The target is a protein containing a death effector domain (DED), from Didymodactylos carnosus. Its site is a mostly helical surface, together with the N-terminus and nearby loops. The binder is an antibody Fv, numbered sequentially along each chain. All structures are modelled, and each gain, loss or tie in binding comes from computation, not measurement.

Target sequence: MANINFKLRALLLDIENQLSDSNITDLCFLLGDDVPRRVLDACKKDQSMREVWETLFSCRKITPDNVTYLIERFEQINRMDLAARLRQFCHIPFSSTVSTVPTRTPSSPARATTTNELFYQRNPPNSS

Starting design: VH: EVKLQESGPSLVKPSQTLSLTCSVTGDSVASGDWSWIRQFPGNRLEYMGFVFYDILNFYNPSLKSRISITRDTSKNQYYLDLNSVTTEDTAVYYCANDEDNYWGQGTTVTVSS VL: DIELTQSPATLSVTPGNSVSISCRASQSATDSDGDENLFWYQQKSHESPRLLIKYASELVSGIPSRFSGSGSGTDFTLSINSVETEDLAVYFCQQTGINSVTFGGGTKLEIK

This is the structural model for those sequences.
Amino acid sequence: MANINFKLRALLLDIENQLSDSNITDLCFLLGDDVPRRVLDACKKDQSMREVWETLFSCRKITPDNVTYLIERFEQINRMDLAARLRQFCHIPFSSTVSTVPTRTPSSPARATTTNELFYQRNPPNSS
Amino acid sequence: EVKLQESGPSLVKPSQTLSLTCSVTGDSVASGDWSWIRQFPGNRLEYMGFVFYDILNFYNPSLKSRISITRDTSKNQYYLDLNSVTTEDTAVYYCANDEDNYWGQGTTVTVSS
Amino acid sequence: DIELTQSPATLSVTPGNSVSISCRASQSATDSDGDENLFWYQQKSHESPRLLIKYASELVSGIPSRFSGSGSGTDFTLSINSVETEDLAVYFCQQTGINSVTFGGGTKLEIK
């Protein structure tokens, strides 16, 4: 129903609700070379990051597999709490990797080996 | 194989809180995503929301002030609470898992005086 | 929210014939990654919905190959080639948008 792409977008909307006006201003400054000025000006005027997120998705600066670009910027504005949520998102195995295409878990090596195995081993177990 | 089972009252009075339980076997509610969907008389489906690992709860904006989805990992259950119900909340309520696209059987809830 | 309009509301078909069900979105269902975030479900009487098609055209494992999906942007089609009596159901499209998950109103498939 809600795919991994939707989950990342929903996470970014939730994160946006936790940003102060000064956080948004500082992020717009850090994004200046990668997001068009028109989009950044609209973001500051409307206090909405949505067009910024879509720009970053369109240019592949962020994907469900890799949000390092944003993690670093949140760290630069001292929002380590939000950076940590984004790190945790990337360490979560994709639901579709298990159920739909590969029938053999050990033989999904391109995706499971490079992405799931590395990230899975780094995630703290949430099995309490 | 993941199995989901809804439980809770079949009749709720207006202005009360509707509280439903989804009991899960075959997977942990601590991991993955766990959702609630409802189906009104006349077949219309409405996605209500989900919990996703420890990092995200999502609620349909039409419900956001009234809905809460929580979980209890020790019981392997997750819950729907819908506050201030009206007769328009009468529906079949489903719990569901996105990873394997498993749905519960649904439970009919009638909101009536 | 993105509205999904399904047509027709009801279809009647003789077994062995083929049908198509339309789903039209009020805004593009293509996300900025290029994915078509449209899904098709089947619901038989007294059952919960079952996923048939992911991402407009990807058939779910275990679903008969007579089901197929096509389309992009705002216009999507579920096709059932050589309808069988077991295909009696209501069919729903479903989309994921930026902050919404919505379903179409459903199409009831009746078997003559």
């Amino acid at each position: 129903m809600a795919n991994i792409n939707f989950k990342l977008r929903a996470l970014l909307l939730d994160i946006e609700n936790q940003l102060s006006d000064s956080n948004i201003t500082d992020l717009c400054f850090l994004l200046g070379d990668d997001v068009p000025r028109r989009v950044l000006d609209a973001c500051k005027k409307d206090q909405s990051m949505r067009e910024v997120w879509e720009t970053l998705f369109s240019c592949r600066k962020i994907t469900p597999d890799n949000v390092t670009y944003l993690i670093e910027r949140f760290e630069q504005i001292n929002r380590m709490d939000l950076a940590a949520r984004l790190r945790q998102f990337c360490h979560i195995p994709f639901s579709s990797t298990v159920s739909t295409v590969p029938t053999r878990t050990p033989s999904s090596p391109a995706r499971a080996t490079t992405t799931n195995e590395l990230f899975y081993q780094r995630n703290p177990p949430n099995s309490s | 194989e993941v199995k989901l089972q809804e439980s809770g009252p079949s009749l709720v009075k207006p202005s009360q809180t509707l509280s439903l339980t989804c009991s899960v076997t075959g997977d942990s509610v601590a991991s993955g995503d766990w959702s609630w969907i409802r189906q009104f008389p006349g077949n219309r489906l409405e996605y209500m929301g989900f919990v996703f690992y420890d990092i995200l709860n999502f609620y349909n904006p039409s419900l956001k002030s009234r809905i809460s989805i929580t979980r209890d990992t020790s019981k392997n259950q997750y819950y729907l609470d819908l506050n201030s119900v009206t007769t328009e909340d009468t529906a079949v309520y489903y719990c569901a898992n996105d990873e394997d696209n498993y749905w519960g059987q649904g439970t009919t809830v009638t909101v009536s005086s | 929210d993105i509205e999904l309009t399904q047509s027709p509301a009801t279809l009647s078909v003789t077994p062995g014939n083929s049908v198509s069900i339309s789903c039209r979105a009020s805004q593009s269902a293509t996300d900025s990654d290029g994915d078509e975030n449209l899904f098709w479900y089947q619901q038989k009487s007294h059952e919960s919905p079952r996923l048939l098609i992911k991402y407009a055209s990807e058939l779910v494992s275990g679903i008969p190959s007579r089901f197929s999906g096509s389309g992009s942007g705002t216009d999507f089609t579920l096709s059932i080639n050589s309808v069988e009596t077991e295909d009696l159901a209501v069919y729903f499209c479903q989309q994921t948008g930026i902050n919404s998950v919505t379903f179409g109103g459903g199409t009831k498939l009746e078997i003559k």

At the outset, heavy-chain CDR-H2 covers target Phe6 to Asp14 and Arg85 to Ile92. Light-chain CDR-L1 meets target Asn3, Asn5 and Arg9, while CDR-L3 touches target Phe6 and Leu13.

## Step 1: heavy-chain 33, light-chain 37

Swapping heavy-chain aspartate 33 to serine and light-chain asparagine 37 to glutamate gives a better predicted binder, which becomes the baseline. Ser33 replaces a salt bridge to target Lys7 with a hydrogen bond. Asn37 bonded only to target Asn3, whereas the longer Glu37 also reaches Asn5, its carboxylate suiting both amides. The pose shifts, and light-chain Asp33 pairs with target Arg9. Either swap could be responsible.

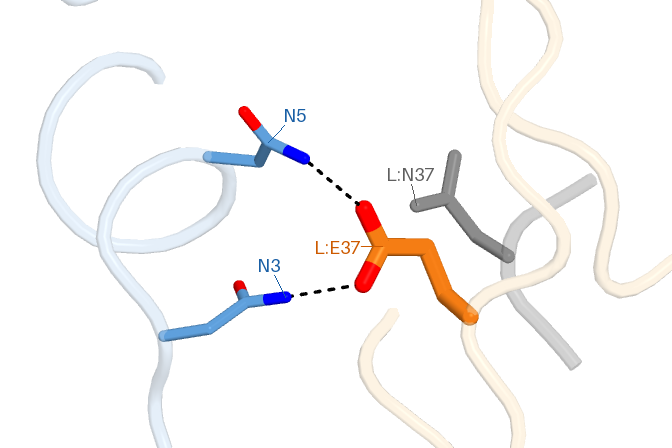
Light-chain asparagine 37 (gray) to glutamate (orange), with target Asn3 and Asn5 (blue). In every panel, a dashed line is a polar contact in that particular model; the description keeps to bonds found in a majority of the models.

## Step 2: heavy-chain 58 and 100

Heavy-chain phenylalanine 58 to leucine, with aspartate 100 to serine, scores below the baseline. Leu58 still meets target Phe6 and adds Ala10, but polar links to target Asn5, Lys7 and Arg9 are lost elsewhere. Position 100 has no lasting contact either way. An aromatic ring may suit target Phe6 better, though that swap is not isolated.

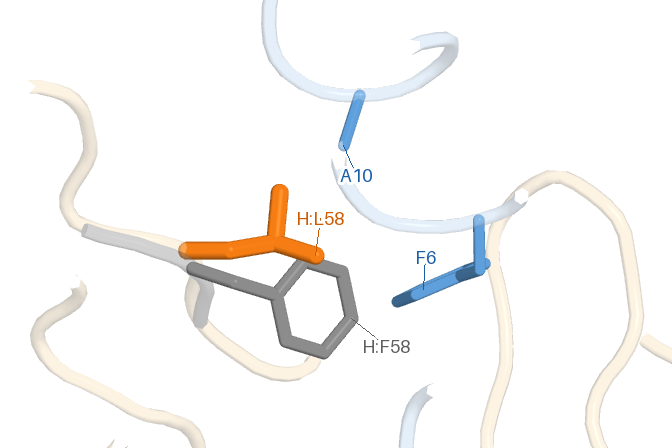
Heavy-chain phenylalanine 58 to leucine, near target Phe6 and Ala10.

## Step 3: heavy-chain 31 and 55

With heavy-chain serine 31 to lysine and isoleucine 55 to proline, the design is expected to be a much weaker binder. Ser31 had no regular partner, while Ile55 lay against target Gln88 and Phe89 and bonded through its backbone to Arg85. Proline may distort this loop, but the variant yields no reliable pose to inspect.

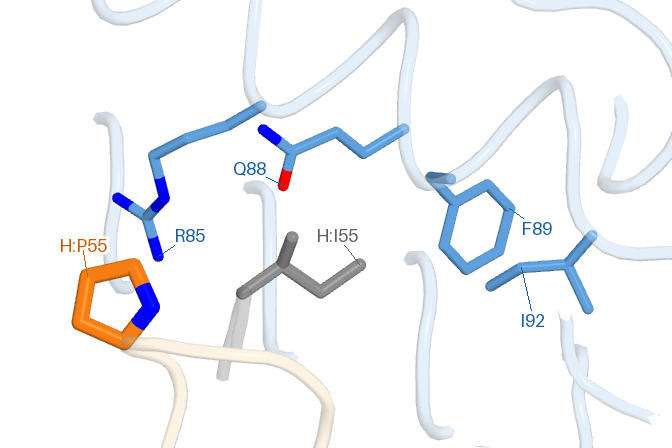
Heavy-chain isoleucine 55 to proline, overlaid on the earlier pose by target Arg85, Gln88, Phe89 and Ile92.

## Step 4: heavy-chain 32

Heavy-chain glycine 32 to alanine is predicted to be harmless, without improving on the baseline. Neither residue holds a contact. As the pose shifts, heavy-chain Ile55 gains target Leu11 and Ile92 while two polar links to target Lys7 disappear, perhaps an even trade.

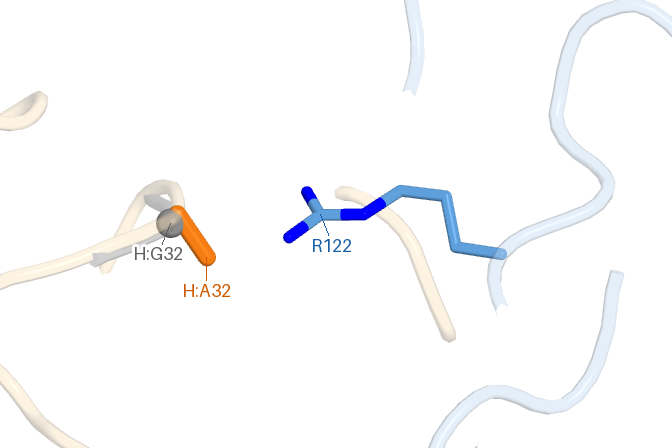
Heavy-chain glycine 32 to alanine, shown with target Arg122.

## Step 5: light-chain 31 and 98

Light-chain aspartate 31 to asparagine plus isoleucine 98 to glycine is superior by the score, and both swaps are kept. Asp31 rested on target Arg9 and Ile98 on target Leu13. Now Asn31 only grazes target Asn5 and Arg9, and Gly98 brushes target Phe6. These thinner contacts do not explain the gain; glycine may let CDR-L3 settle more comfortably.

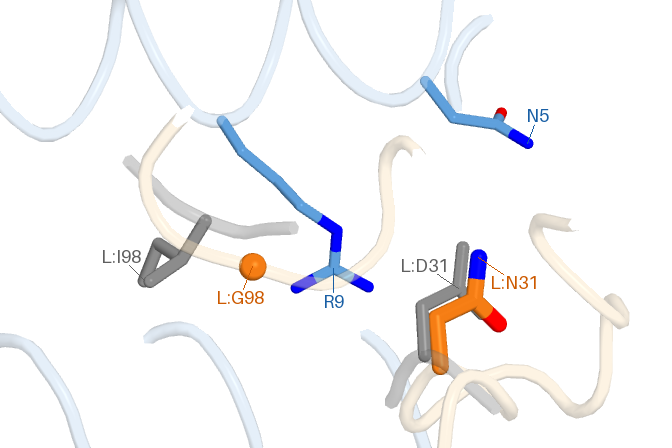
Light-chain isoleucine 98 to glycine and aspartate 31 to asparagine, with target Asn5 and Arg9.

## Step 6: heavy-chain 33, light-chain 55

Heavy-chain serine 33 to threonine and light-chain tyrosine 55 to tryptophan together score level with the baseline and are not kept. Thr33 retains a hydroxyl and the hydrogen bond to target Lys7. Trp55 loses tyrosine's bond to target Asn3 and only skims Asn3 and Asn5. Meanwhile, the salt bridge to target Lys7 passes from heavy-chain Asp98 to Glu99.

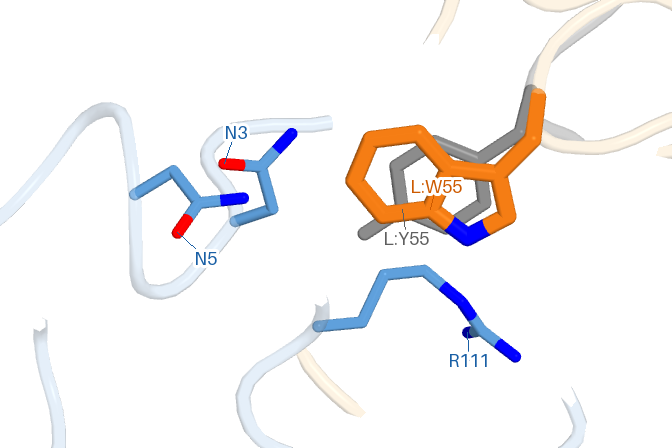
Light-chain tyrosine 55 to tryptophan, with target Asn3, Asn5 and Arg111.

## Step 7: light-chain 31

Reverting light-chain asparagine 31 to aspartate leaves predicted binding about the same, so Asn31 stays. A faint touch on target Asn5 and Arg9 becomes a salt bridge with Arg9, to no clear benefit. This suggests that light-chain Gly98 supplied most of the gain in step 5.

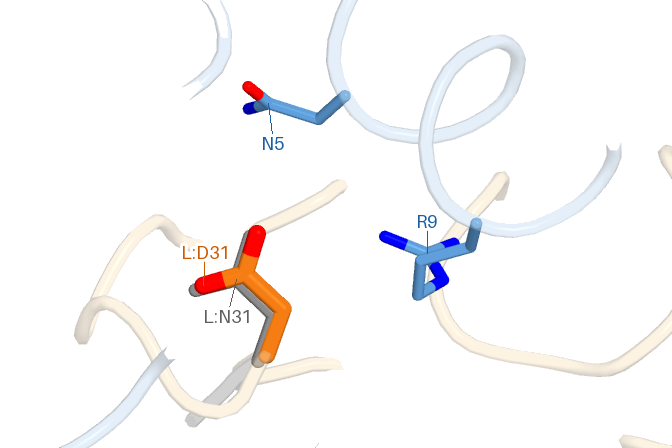
Light-chain asparagine 31 to aspartate, beside target Asn5 and Arg9.

## Step 8: heavy-chain 100, light-chain 99

Heavy-chain aspartate 100 to leucine, with light-chain asparagine 99 to tyrosine, is predicted to be helpful, and the pair enters the baseline. Asn99 scarcely reached target Phe6. Tyr99 lies against target Arg9, Leu13, Arg50, Trp53 and Glu54, and hydrogen-bonds to Glu54. A ring with a polar tip suits this mix of hydrophobic and charged side chains. Position 100 still has no stable contact, so tyrosine is the likelier cause, though it is not tested alone.

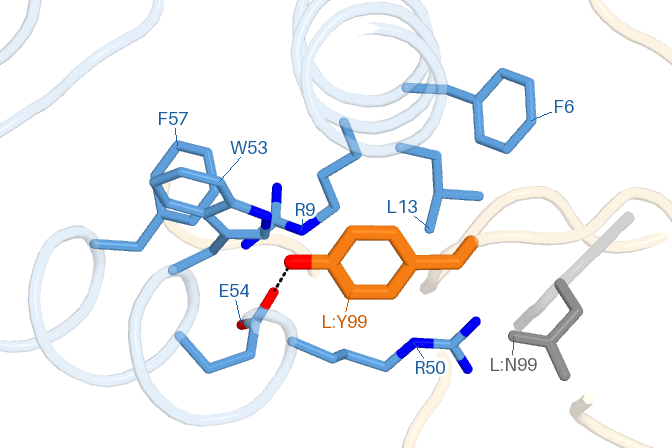
Light-chain asparagine 99 to tyrosine, among target Phe6, Arg9, Leu13, Arg50, Trp53, Glu54 and Phe57.

## Step 9: heavy-chain 55, light-chain 55

A poorer predicted binder results from heavy-chain isoleucine 55 to proline with light-chain tyrosine 55 to aspartate. Pro55 keeps the backbone bond to target Arg85 but gives up isoleucine's contacts with Gln88 and Ile92. Its heavy-chain neighbours also slip, Phe52 from target Phe89 and Leu56 from target Ala10 and Asp14. Light-chain Asp55 loses only a marginal touch on target Asn3, so disturbed CDR-H2 packing seems the more probable cost.

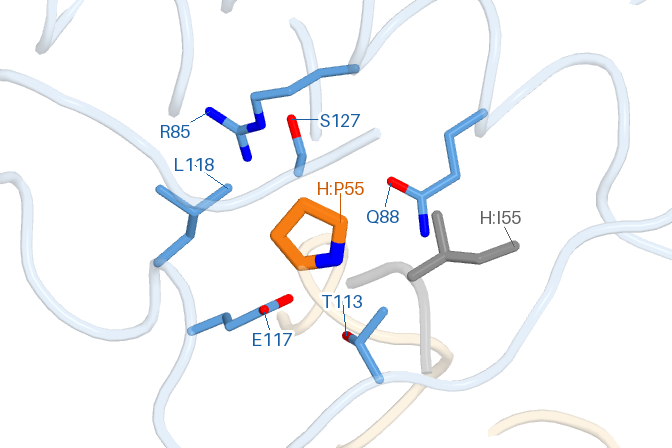
Heavy-chain isoleucine 55 to proline, with target residues including Arg85 and Gln88.

## Step 10: heavy-chain 56, light-chain 99

Heavy-chain leucine 56 to valine combined with light-chain tyrosine 99 to methionine is far inferior by the score. The shorter Val56 keeps target Ala10 and Leu11 but misses Asp14. In a different pose, Met99 touches target Phe6, Arg9, Ala10 and Leu13, leaving Arg50, Trp53 and Glu54. It has no hydroxyl to offer that glutamate. Both losses may matter.

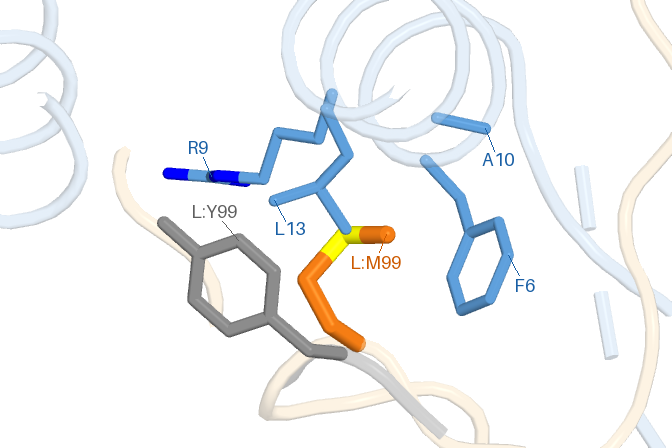
Light-chain tyrosine 99 to methionine, near target Phe6, Arg9, Ala10 and Leu13.

## Step 11: heavy-chain 52, light-chain 98

Heavy-chain phenylalanine 52 to lysine, alongside light-chain glycine 98 to glutamine, scores far below the baseline. Phe52 sat against target Lys7, Phe89 and Ile92, while Gly98 lightly touched target Phe6 and Arg9. No dependable pose emerges for the variant. Lysine would put a positive charge on a hydrophobic patch beside another lysine, and glutamine could crowd CDR-L3.

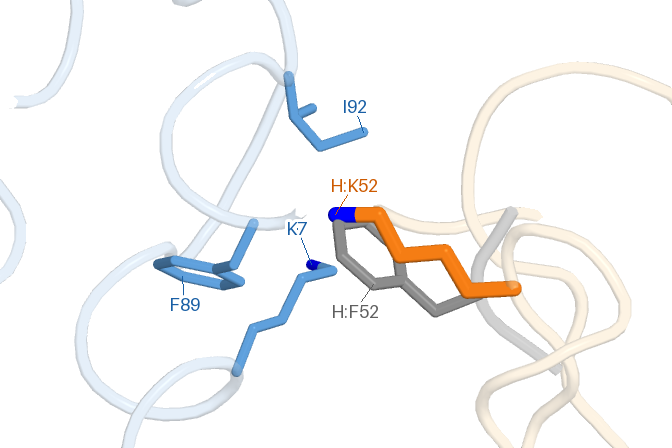
Heavy-chain phenylalanine 52 to lysine, overlaid on the earlier pose by target Lys7, Phe89 and Ile92.

## Step 12: light-chain 31

On its own, light-chain asparagine 31 to glutamate is predicted to be harmful. Glu31 keeps the contact with target Asn5 and adds a salt bridge to Arg9, but light-chain Ser32 and Asp33 both lose target Arg60. Since aspartate made the same bridge harmlessly on an earlier baseline, the extra length may be what displaces the loop.

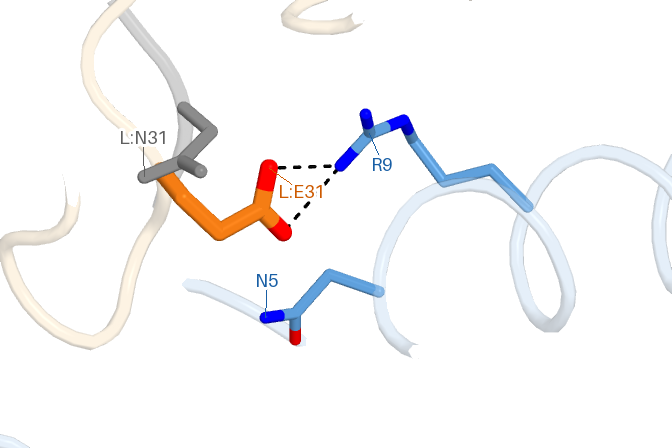
Light-chain asparagine 31 to glutamate, beside target Asn5 and Arg9.

## Step 13: heavy-chain 31 and 99

Heavy-chain serine 31 to asparagine and glutamate 99 to aspartate make no clear difference to the score, and the baseline stands. Position 31 still lacks a consistent partner, and the shorter acid touches target Ala2 as Glu99 did.

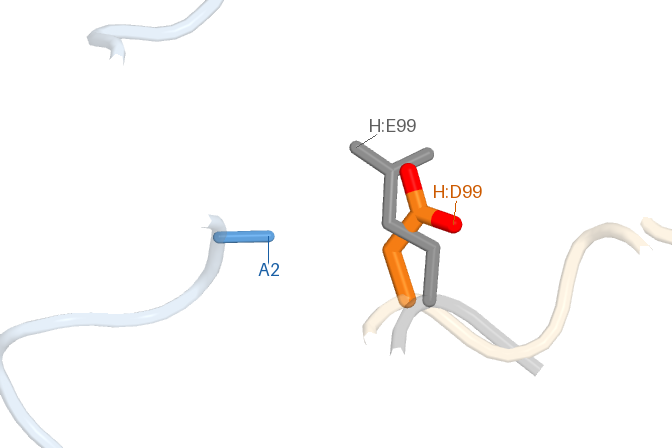
Heavy-chain glutamate 99 to aspartate, next to target Ala2.

## Step 14: light-chain 32 and 55

Light-chain serine 32 to arginine with tyrosine 55 to threonine is predicted to be neutral and is not carried forward. Arg32 stays on target Phe57, adds Ser58, and trades a backbone bond to Arg60 for a salt bridge with Glu54. Thr55 drops the slight contact with target Asn3, and light-chain Tyr99 loses target Trp53. Gains and losses appear to cancel.

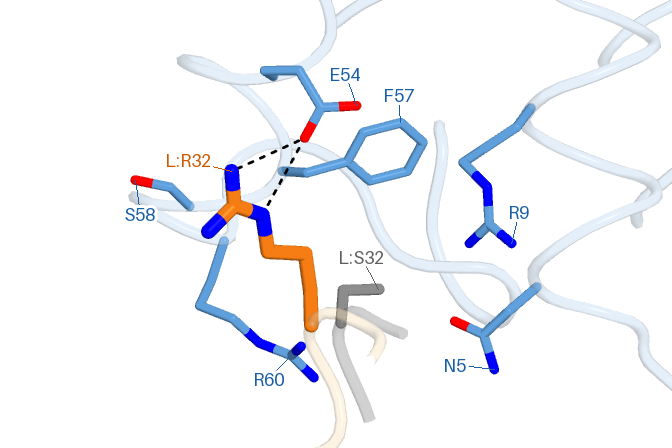
Light-chain serine 32 to arginine, with target residues including Glu54, Phe57, Ser58 and Arg60.

## Step 15: heavy-chain 56

Heavy-chain leucine 56 to tyrosine is expected to give a stronger binder and is adopted. Tyr56 preserves leucine's contacts with target Ala10, Leu11 and Asp14 and adds a hydrogen bond to the backbone of target Lys7. Heavy-chain Phe50 also gains target Lys7. This swap comes alone, and its benefit plausibly lies in covering the helix while adding a polar anchor.

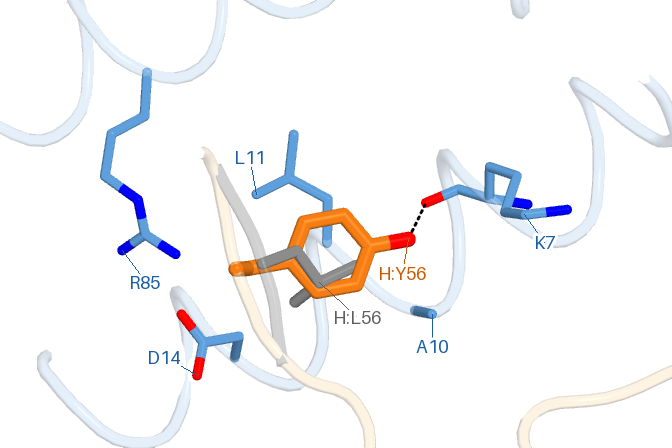
Heavy-chain leucine 56 to tyrosine, with target Lys7, Ala10, Leu11, Asp14 and Arg85.

## What the target wants

The step 15 design is the best overall and scores far above the start, with a confidently modelled interface. It carries heavy-chain Ser33, Tyr56 and Leu100, and light-chain Asn31, Glu37, Gly98 and Tyr99.

Final design: VH: EVKLQESGPSLVKPSQTLSLTCSVTGDSVASGSWSWIRQFPGNRLEYMGFVFYDIYNFYNPSLKSRISITRDTSKNQYYLDLNSVTTEDTAVYYCANDELNYWGQGTTVTVSS VL: DIELTQSPATLSVTPGNSVSISCRASQSATNSDGDEELFWYQQKSHESPRLLIKYASELVSGIPSRFSGSGSGTDFTLSINSVETEDLAVYFCQQTGGYSVTFGGGTKLEIK

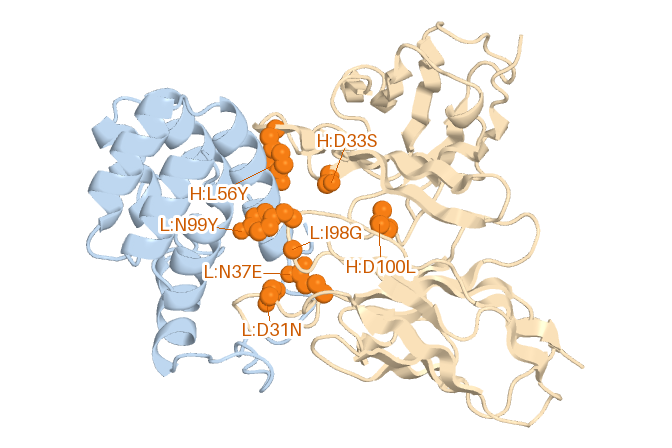
The final complex, with the target pale blue, the binder pale orange and side chains changed from the start as orange spheres.

The predictions favor an aromatic, hydrophobic CDR-H2: heavy-chain Phe50 and Phe58 on target Phe6, Phe52 on target Phe89 and Ile92, and Ile55 by target Gln88. They also favor tyrosines that both pack and hydrogen-bond, at heavy-chain 56 along the target's first helix and at light-chain 99 by target Trp53 and Glu54, with a small glycine at light-chain 98. Polar support comes from light-chain Glu37 at target Asn3, light-chain Asp33 at target Arg60, and heavy-chain Asp98 at target Lys7.

The predictions argue against proline at heavy-chain 55, lysine at heavy-chain 52, and smaller side chains at heavy-chain 56 and 58 or light-chain 99, though all of these come from paired swaps. They also disfavor glutamate at light-chain 31. Extra salt bridges to target Arg9 or Glu54 do not by themselves promise stronger predicted binding, especially when neighbouring contacts are lost.